Tuning an antibody Fv against the bacterial transcriptional regulator PvuIIC

Target, PvuIIC: MTKEEEKQILVDFASRVKQRRESLDISQEKLAGIAGLHRTYIGSLERAEKIPSLITIVKITKALQINISDLIII

Starting Fv: VH: QVQLVQSGAEVKKPGASVKVSCKASGYTFTNDVINWMRQAPGQGLEWMGWITVTFDEPKYADKFQGRVTFTLDTSISTAYMELSRLRSDDTAVYYCARLEIPAMALGYWGQGTLVTVSS VL: DVVMTQSPLSLPVTLGQPASISCRSSQSLVGSRGNALLHWYLQKPGQSPQLLIYKVSNRYSGVPDRFSGSGSGTDFTLKISRVEAEDVGVYYCMQDRQVHSTFGQGTKLEIK

The predicted pose of the binder on its target:
Amino acid sequence: MTKEEEKQILVDFASRVKQRRESLDISQEKLAGIAGLHRTYIGSLERAEKIPSLITIVKITKALQINISDLIII
Amino acid sequence: QVQLVQSGAEVKKPGASVKVSCKASGYTFTNDVINWMRQAPGQGLEWMGWITVTFDEPKYADKFQGRVTFTLDTSISTAYMELSRLRSDDTAVYYCARLEIPAMALGYWGQGTLVTVSS
Amino acid sequence: DVVMTQSPLSLPVTLGQPASISCRSSQSLVGSRGNALLHWYLQKPGQSPQLLIYKVSNRYSGVPDRFSGSGSGTDFTLKISRVEAEDVGVYYCMQDRQVHSTFGQGTKLEIK
């Protein structure tokens, strides 16, 4: 997998998180609070500055009340 | 049917603590955000904070930081609010409420618990 | 914290007449998509609060269509087109955009 392909995976995931968060009309900091994450994490994630762990992905899916397949499409 | 049922009224002396329970039924007690509010007699609603059920992670309003603790017992689908070092101005009805997604609003409320703090 | 200011605080209304309640926030409640997490609750005498309107203008399930909400930015309005006896109680606006939620002071609606 190339560096460009890895970056695109991260950008797509970040975009899907942002889309779902915006559909709830909540702030990045509020989603971080609901997901049990540091108050700045969602902002960094949506800017594609962080690569989330599996556990972080699970936390975000539970906070958004969606399935992992809604955020990660293979 | 979704329900939140709170524990009964309590009378406490200044300096004591009180622990109010909020039992959820009619749904699976997961992925919830339980909010706590209070209402002093003749006064408006005041938000105290929330707890995420999935992560057992509380957030407190600044006014209550250091005096309030939110906890969970997921085995019995119950959230708790404990307020310590009680003062007479803590006399209020305390409410729990469940955050509704995707509305992001409090759609289900407990019946309220009167806590009276008097000498 | 965001301060929510309601007016009026007391609202006597004749049955069948319209009512209007204002809510102002100390900061804009509008997100990047232009929507706001501004909600309206009614507390009827002796009852817990109940959700009426969420996200400015959406009626919650079971809420009659005589209730409507509007506004943007810092200024929001709840309207009742024709007040009925069952509408008596205290109306609260609430912001839930930030991590710390806040309520307005409440508006007591009474029948004259």
């Amino acid at each position: 997998m190339t560096k460009e392909e890895e970056k695109q995976i991260l950008v797509d995931f970040a975009s899907r998180v942002k889309q779902r968060r915006e559909s709830l009309d909540i702030s990045q900091e509020k989603l971080a609070g609901i997901a049990g994450l540091h108050r700045t994490y969602i902002g960094s994630l949506e800017r594609a500055e962080k690569i989330p762990s599996l556990i972080t992905i699970v936390k975000i899916t539970k906070a958004l009340q969606i399935n992992i397949s809604d955020l990660i499409i293979i | 049917q979704v329900q939140l049922v709170q524990s009964g009224a309590e009378v406490k002396k200044p300096g004591a603590s009180v622990k109010v329970s909020c039992k959820a039924s009619g749904y699976t007690f997961t992925n919830d955000v339980i909010n706590w509010m209070r209402q002093a007699p003749g006064q408006g609603l005041e938000w105290m904070g929330w707890i995420t059920v999935t992560f057992d992670e509380p957030k407190y309003a600044d006014k209550f930081q250091g005096r309030v603790t939110f906890t969970l017992d997921t085995s019995i689908s119950t959230a708790y609010m404990e307020l310590s070092r009680l003062r007479s101005d803590d006399t209020a009805v305390y409410y729990c409420a469940r955050l509704e997604i995707p509305a992001m609003a409090l759609g289900y409320w407990g019946q309220g618990t009167l806590v009276t703090v008097s000498s | 914290d965001v301060v929510m200011t309601q007016s009026p605080l007391s609202l006597p209304v004749t049955l069948g007449q319209p009512a209007s309640i204002s809510c102002r926030s100390s900061q804009s409640l509008v997100g990047s998509r232009g929507n706001a997490l501004l909600h309206w609750y009614l507390q009827k005498p002796g009852q817990s609060p109940q959700l009426l309107i969420y996200k400015v203008s959406n009626r919650y399930s079971g809420v009659p269509d005589r209730f409507s909400g509007s506004g943007s930015g810092t200024d929001f309005t709840l309207k009742i087109s024709r007040v009925e006896a069952e509408d008596v109680g205290v109306y609260y606006c609430m912001q839930d955009r930030q991590v710390h939620s806040t309520f307005g002071q409440g508006t007591k609606l009474e029948i004259k």

Antibody residues carry HC for the heavy chain or LC for the light chain, and unprefixed residues belong to PvuIIC. Numbering runs sequentially along each chain.

The site spans helices and the loops beside them. The light chain meets a largely polar stretch that includes E22, the D25–S27 loop, E29 and K30. The heavy chain's CDR-H2 covers G33, I34, A35, K59 and K62, while its CDR-H3 reaches L24, I26 and Q65.

Every structure and binding outcome here is computed, not measured. Each design is compared with its parent, the best design up to that point.

1. HC W50→I / LC R97→S. In the parent, the tryptophan lies against K30, G33 and I34, while the arginine hydrogen-bonds to the D25 backbone and, through its own backbone, to S27. Predicted affinity falls, and the pair is dropped. Neither new residue can be placed reliably. Losing the broad indole ring is a plausible cause, but the two changes cannot be separated here.

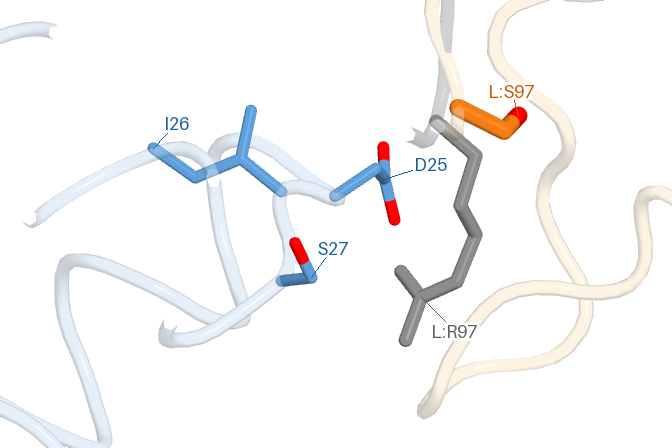
LC R97→S near D25, I26 and S27, with the old side chain in gray, the new one in orange and target residues in blue. Each close-up shows one of several predicted models, with close polar atoms joined by dashes; the description keeps to bonds found in a majority of the models.

2. LC V99→T. This CDR-L3 valine rests against E29. The change is predicted to be neutral, so the parent stays. Threonine keeps the same contact, probably because it has nearly the same branched shape, and its hydroxyl brings no evident benefit.

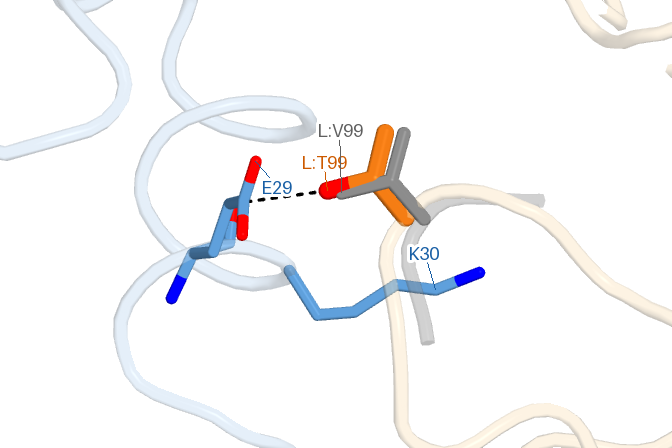
LC V99→T beside E29 and K30.

3. HC F55→V. The phenylalanine, in CDR-H2, contacts A35 and K59. Computed binding goes up, and this design becomes the parent. Valine keeps only the K59 contact, but HC V33 now meets I34, and HC T52 gains a hydrogen bond to the I34 backbone. The smaller side chain may let its neighbors settle closer to the target.

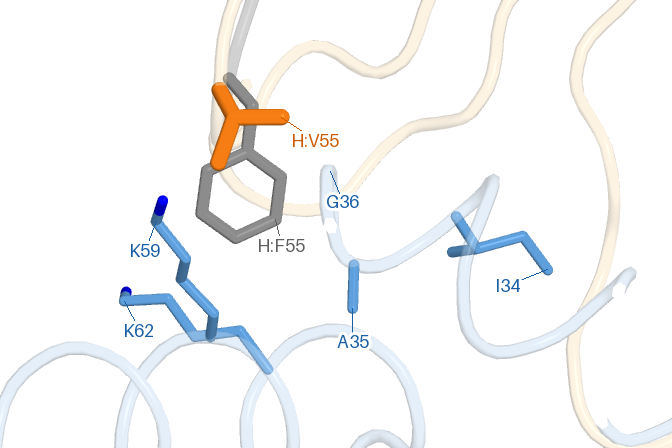
HC F55→V with I34, A35, G36, K59 and K62.

4. HC M104→L / LC N35→A. The CDR-H3 methionine sits on the hydrophobic pair L24 and I26, and the CDR-L1 asparagine lies against D25. Together the changes are predicted to be strongly deleterious, and neither is kept. The modelled complex is too uncertain to show new contacts. Branched leucine may fit poorly where flexible methionine lay, and alanine offers D25 no polar partner, but either change could be responsible.

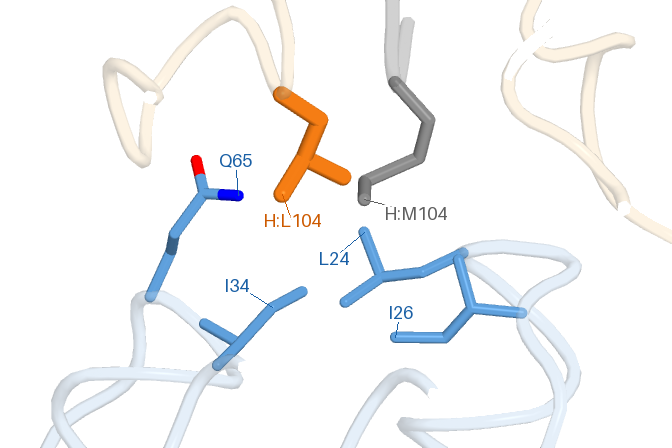
HC M104→L among L24, I26, I34 and Q65.

5. LC R97→Q. In the current parent, this CDR-L3 arginine leans on S27. The change is expected to help and is carried forward. Glutamine only grazes D25 and S27, while LC S32 gains contact with E22 and HC V33 loses I34. These shifts do not clearly explain the gain, though they suggest that a long, positive side chain is unnecessary here.

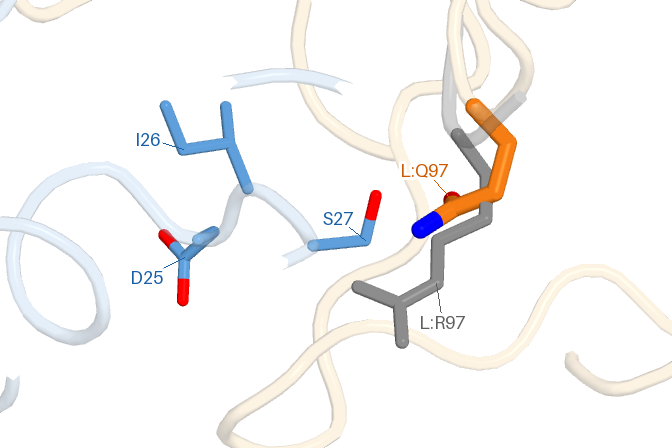
LC R97→Q next to D25, I26 and S27.

6. HC W50→Q. The parent's tryptophan covers G33 and I34. Predicted affinity falls sharply, so tryptophan stays. Glutamine hardly reaches K30 and I34. The light chain also loses the LC S32 contact with E22 and a hydrogen bond from the LC Q98 backbone to K30. Glycine leaves an open patch on a helix, and a flat ring probably covers it better than a smaller side chain can, which also fits design 1.

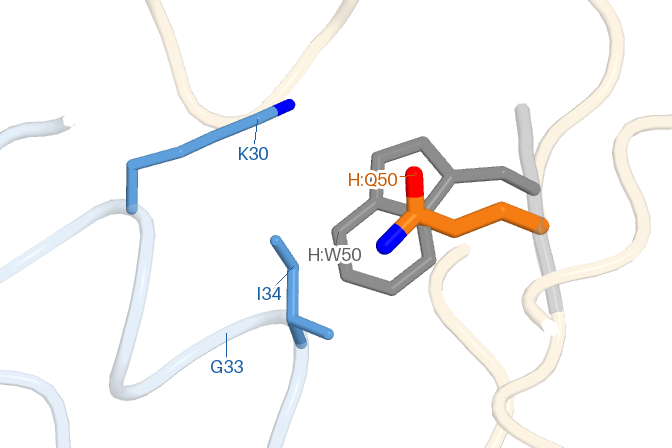
HC W50→Q facing K30, G33 and I34.

7. HC P102→M. This CDR-H3 proline makes only glancing contact with L24. The change is expected to hurt and is set aside. Methionine does settle against L24, but HC M104 loses its own contact there. The new side chain may simply displace a useful neighbor, or the loop may need proline's rigidity.

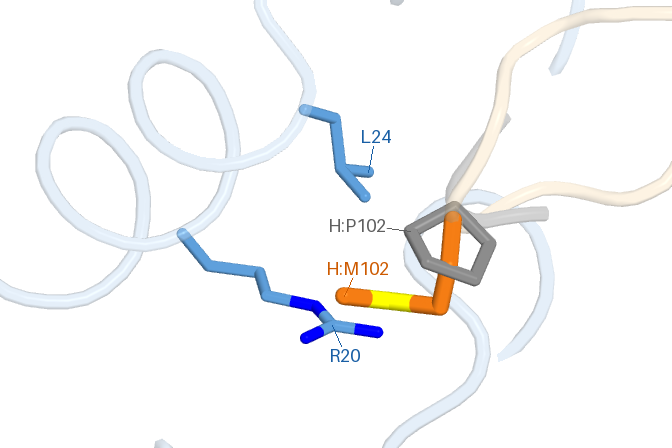
HC P102→M near R20 and L24.

8. HC N31→L. The CDR-H1 asparagine touches K62 and Q65, and its backbone hydrogen-bonds to Q65. Computed binding goes down, leaving the parent in place. Leucine retains the backbone bond and the K62 contact but no longer nestles against Q65. A small amide probably suits these polar neighbors better than a hydrocarbon does.

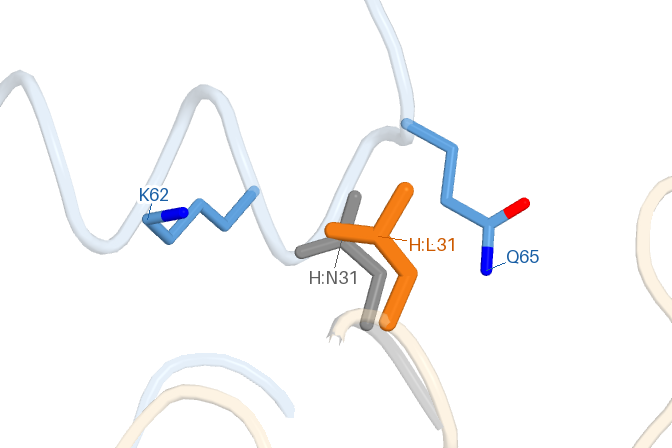
HC N31→L alongside K62 and Q65.

9. LC G31→K / LC R33→N. In CDR-L1, the glycine just brushes D25. The arginine forms a salt bridge with D25 and lies along E22 and S23, hydrogen-bonding to their backbones. The pair is predicted to be deleterious and is dropped. Lysine finds no stable partner, and asparagine only skims E22 and D25. HC I101 also loses L24, and LC S32 loses E22. Removing the arginine's bonds without replacing them may be the cost, though losing glycine's flexibility could matter too.

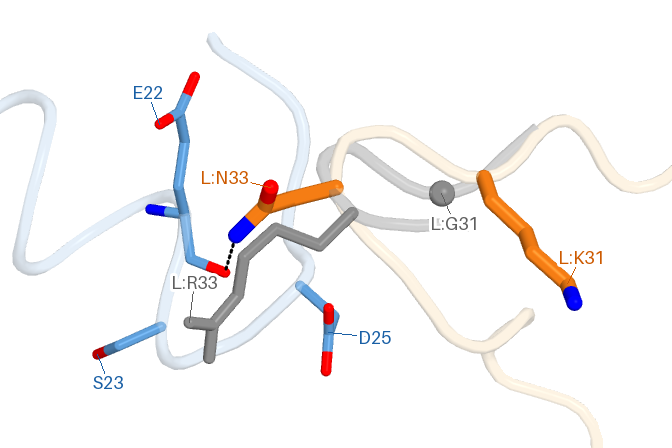
LC G31→K / LC R33→N with E22, S23 and D25.

10. HC K59→V. This CDR-H2 lysine touches the target's G33. Predicted affinity is essentially unchanged, and the lysine is retained. Valine makes no lasting contact with the target, while HC W50 and the LC D96 backbone both pick up K30. Those gains may offset the loss, or the lysine may contribute little.

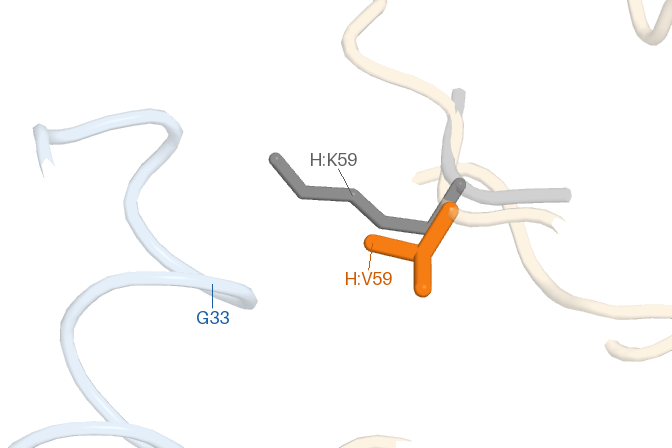
HC K59→V near the target's G33.

11. HC T54→W / LC R33→T. The CDR-H2 threonine contacts K62, and the arginine has its network with E22, S23 and D25. Predicted affinity rises, and both changes enter the parent. Tryptophan spreads across V58, K59 and K62, while the new threonine touches E22 and hydrogen-bonds to D25. HC W50 and LC D96 gain contacts with K30, though HC N31 no longer rests on Q65, nor LC S32 on E22. The indole plausibly benefits from the lysines' hydrocarbon stems while threonine keeps D25 partnered, but neither change can claim the gain alone.

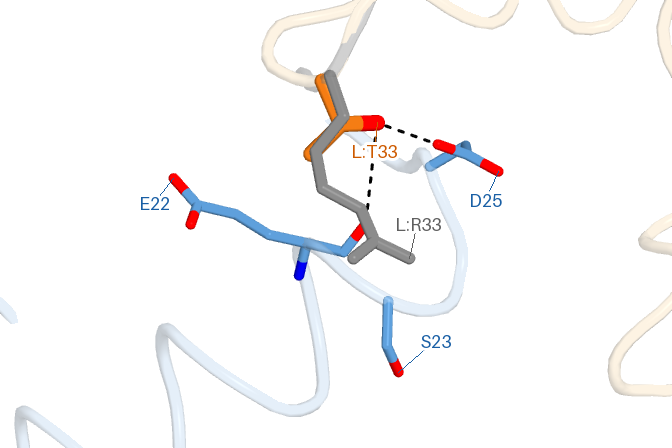
LC R33→T beside E22, S23 and D25.

12. HC W54→Q. The newly installed tryptophan spans V58, K59 and K62. Computed binding goes down, so the ring stays. Glutamine reaches only K62, as the original threonine did. This single change suggests that broad coverage of the helix matters and that tryptophan contributes to the result of design 11.

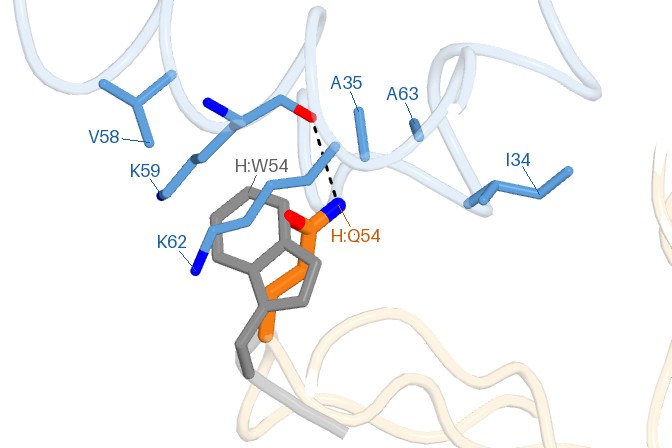
HC W54→Q among I34, A35, V58, K59, K62 and A63.

13. LC V99→R. The valine still sits against E29. The change is expected to hurt and is not kept. Despite its opposite charge, arginine scarcely meets E29, and the LC Q98 backbone loses its hydrogen bond to K30. Since threonine is tolerated here, compact shape seems to matter more than charge pairing.

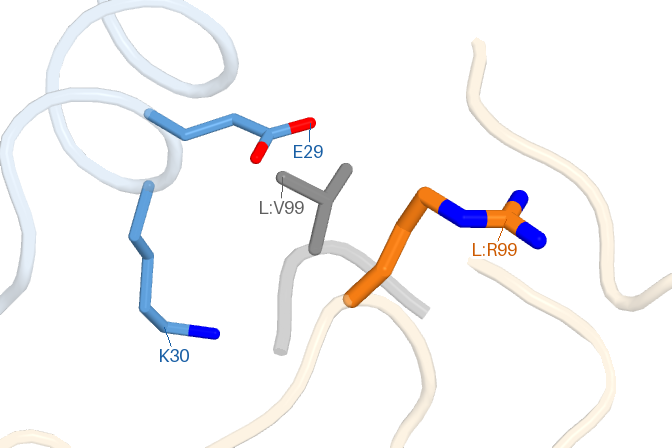
LC V99→R next to E29 and K30.

14. LC N35→Y. The asparagine lies against D25 and hydrogen-bonds to it. Predicted affinity falls, and the parent stands. Tyrosine makes only faint contact with D25, while LC L37 gains I26 and HC N31 slips off K62. The bulky ring probably cannot reproduce the short amide's hydrogen-bonding geometry, a reading consistent with the alanine in design 4.

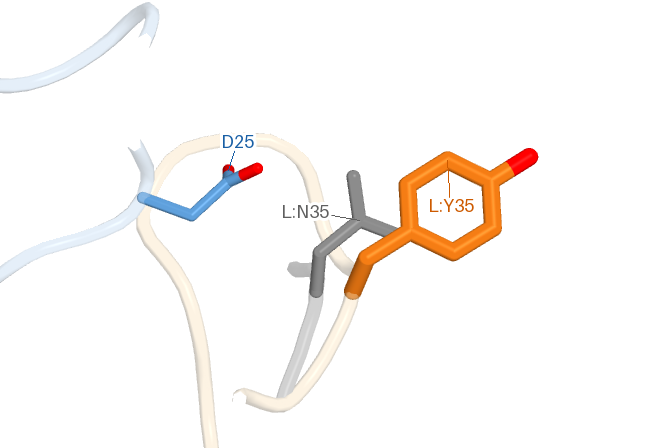
LC N35→Y with D25.

15. HC E57→K. This CDR-H2 glutamate is only just in reach of G36. The change is predicted to be beneficial and is kept. Lysine rests against G36, and HC W54 gains a hydrogen bond to the backbone of the target's K59. Meanwhile HC N31 loses its packing against K62 and its backbone bond to Q65, and HC K59 leaves G33. A better-seated CDR-H2 may outweigh those losses, but no new salt bridge explains the charge reversal's effect.

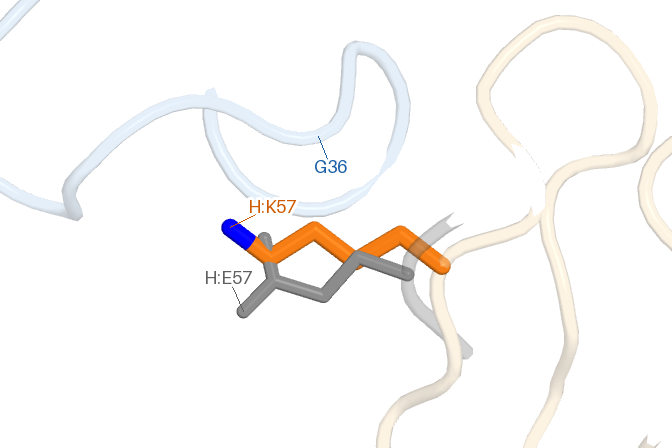
HC E57→K beside G36.

The best design overall is design 15, which carries HC T54→W / HC F55→V / HC E57→K / LC R33→T / LC R97→Q. Its computed binding is far better than that of the starting Fv, and its interface is predicted with moderate confidence.

Final Fv: VH: QVQLVQSGAEVKKPGASVKVSCKASGYTFTNDVINWMRQAPGQGLEWMGWITVWVDKPKYADKFQGRVTFTLDTSISTAYMELSRLRSDDTAVYYCARLEIPAMALGYWGQGTLVTVSS VL: DVVMTQSPLSLPVTLGQPASISCRSSQSLVGSTGNALLHWYLQKPGQSPQLLIYKVSNRYSGVPDRFSGSGSGTDFTLKISRVEAEDVGVYYCMQDQQVHSTFGQGTKLEIK

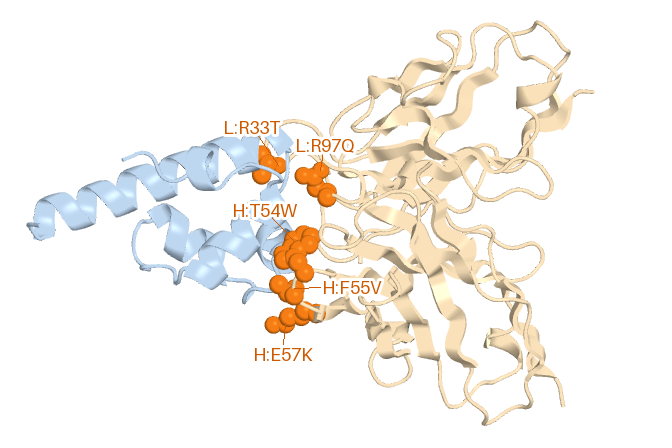
The whole final complex, with PvuIIC in pale blue, the Fv in pale orange and side chains that differ from the start as orange spheres.

So what does PvuIIC want from a binder? On its helices, the predictions favor broad aromatic rings: HC W50 over K30, G33 and I34, and HC W54 against I34, K62 and A63 in the final model. Beside them, they favor a small hydrophobic residue at HC 55 and lysine over glutamate at HC 57, with HC T52 bonding to the I34 backbone. HC I101 and HC M104 supply hydrophobic cover for L24 and I26.

Along the polar stretch, the favored design pairs LC K55 with D25 and LC D96 with K30 in salt bridges. The predictions also prefer a short amide at LC 35, glutamine over arginine at LC 97 and a compact side chain at LC 99. Threonine at LC 33 is supported only in combination with HC W54.

They disfavor trading either tryptophan for glutamine, replacing HC P102 with methionine or HC N31 with leucine, and putting bulky side chains at LC 35 or LC 99, even when the charge looks complementary.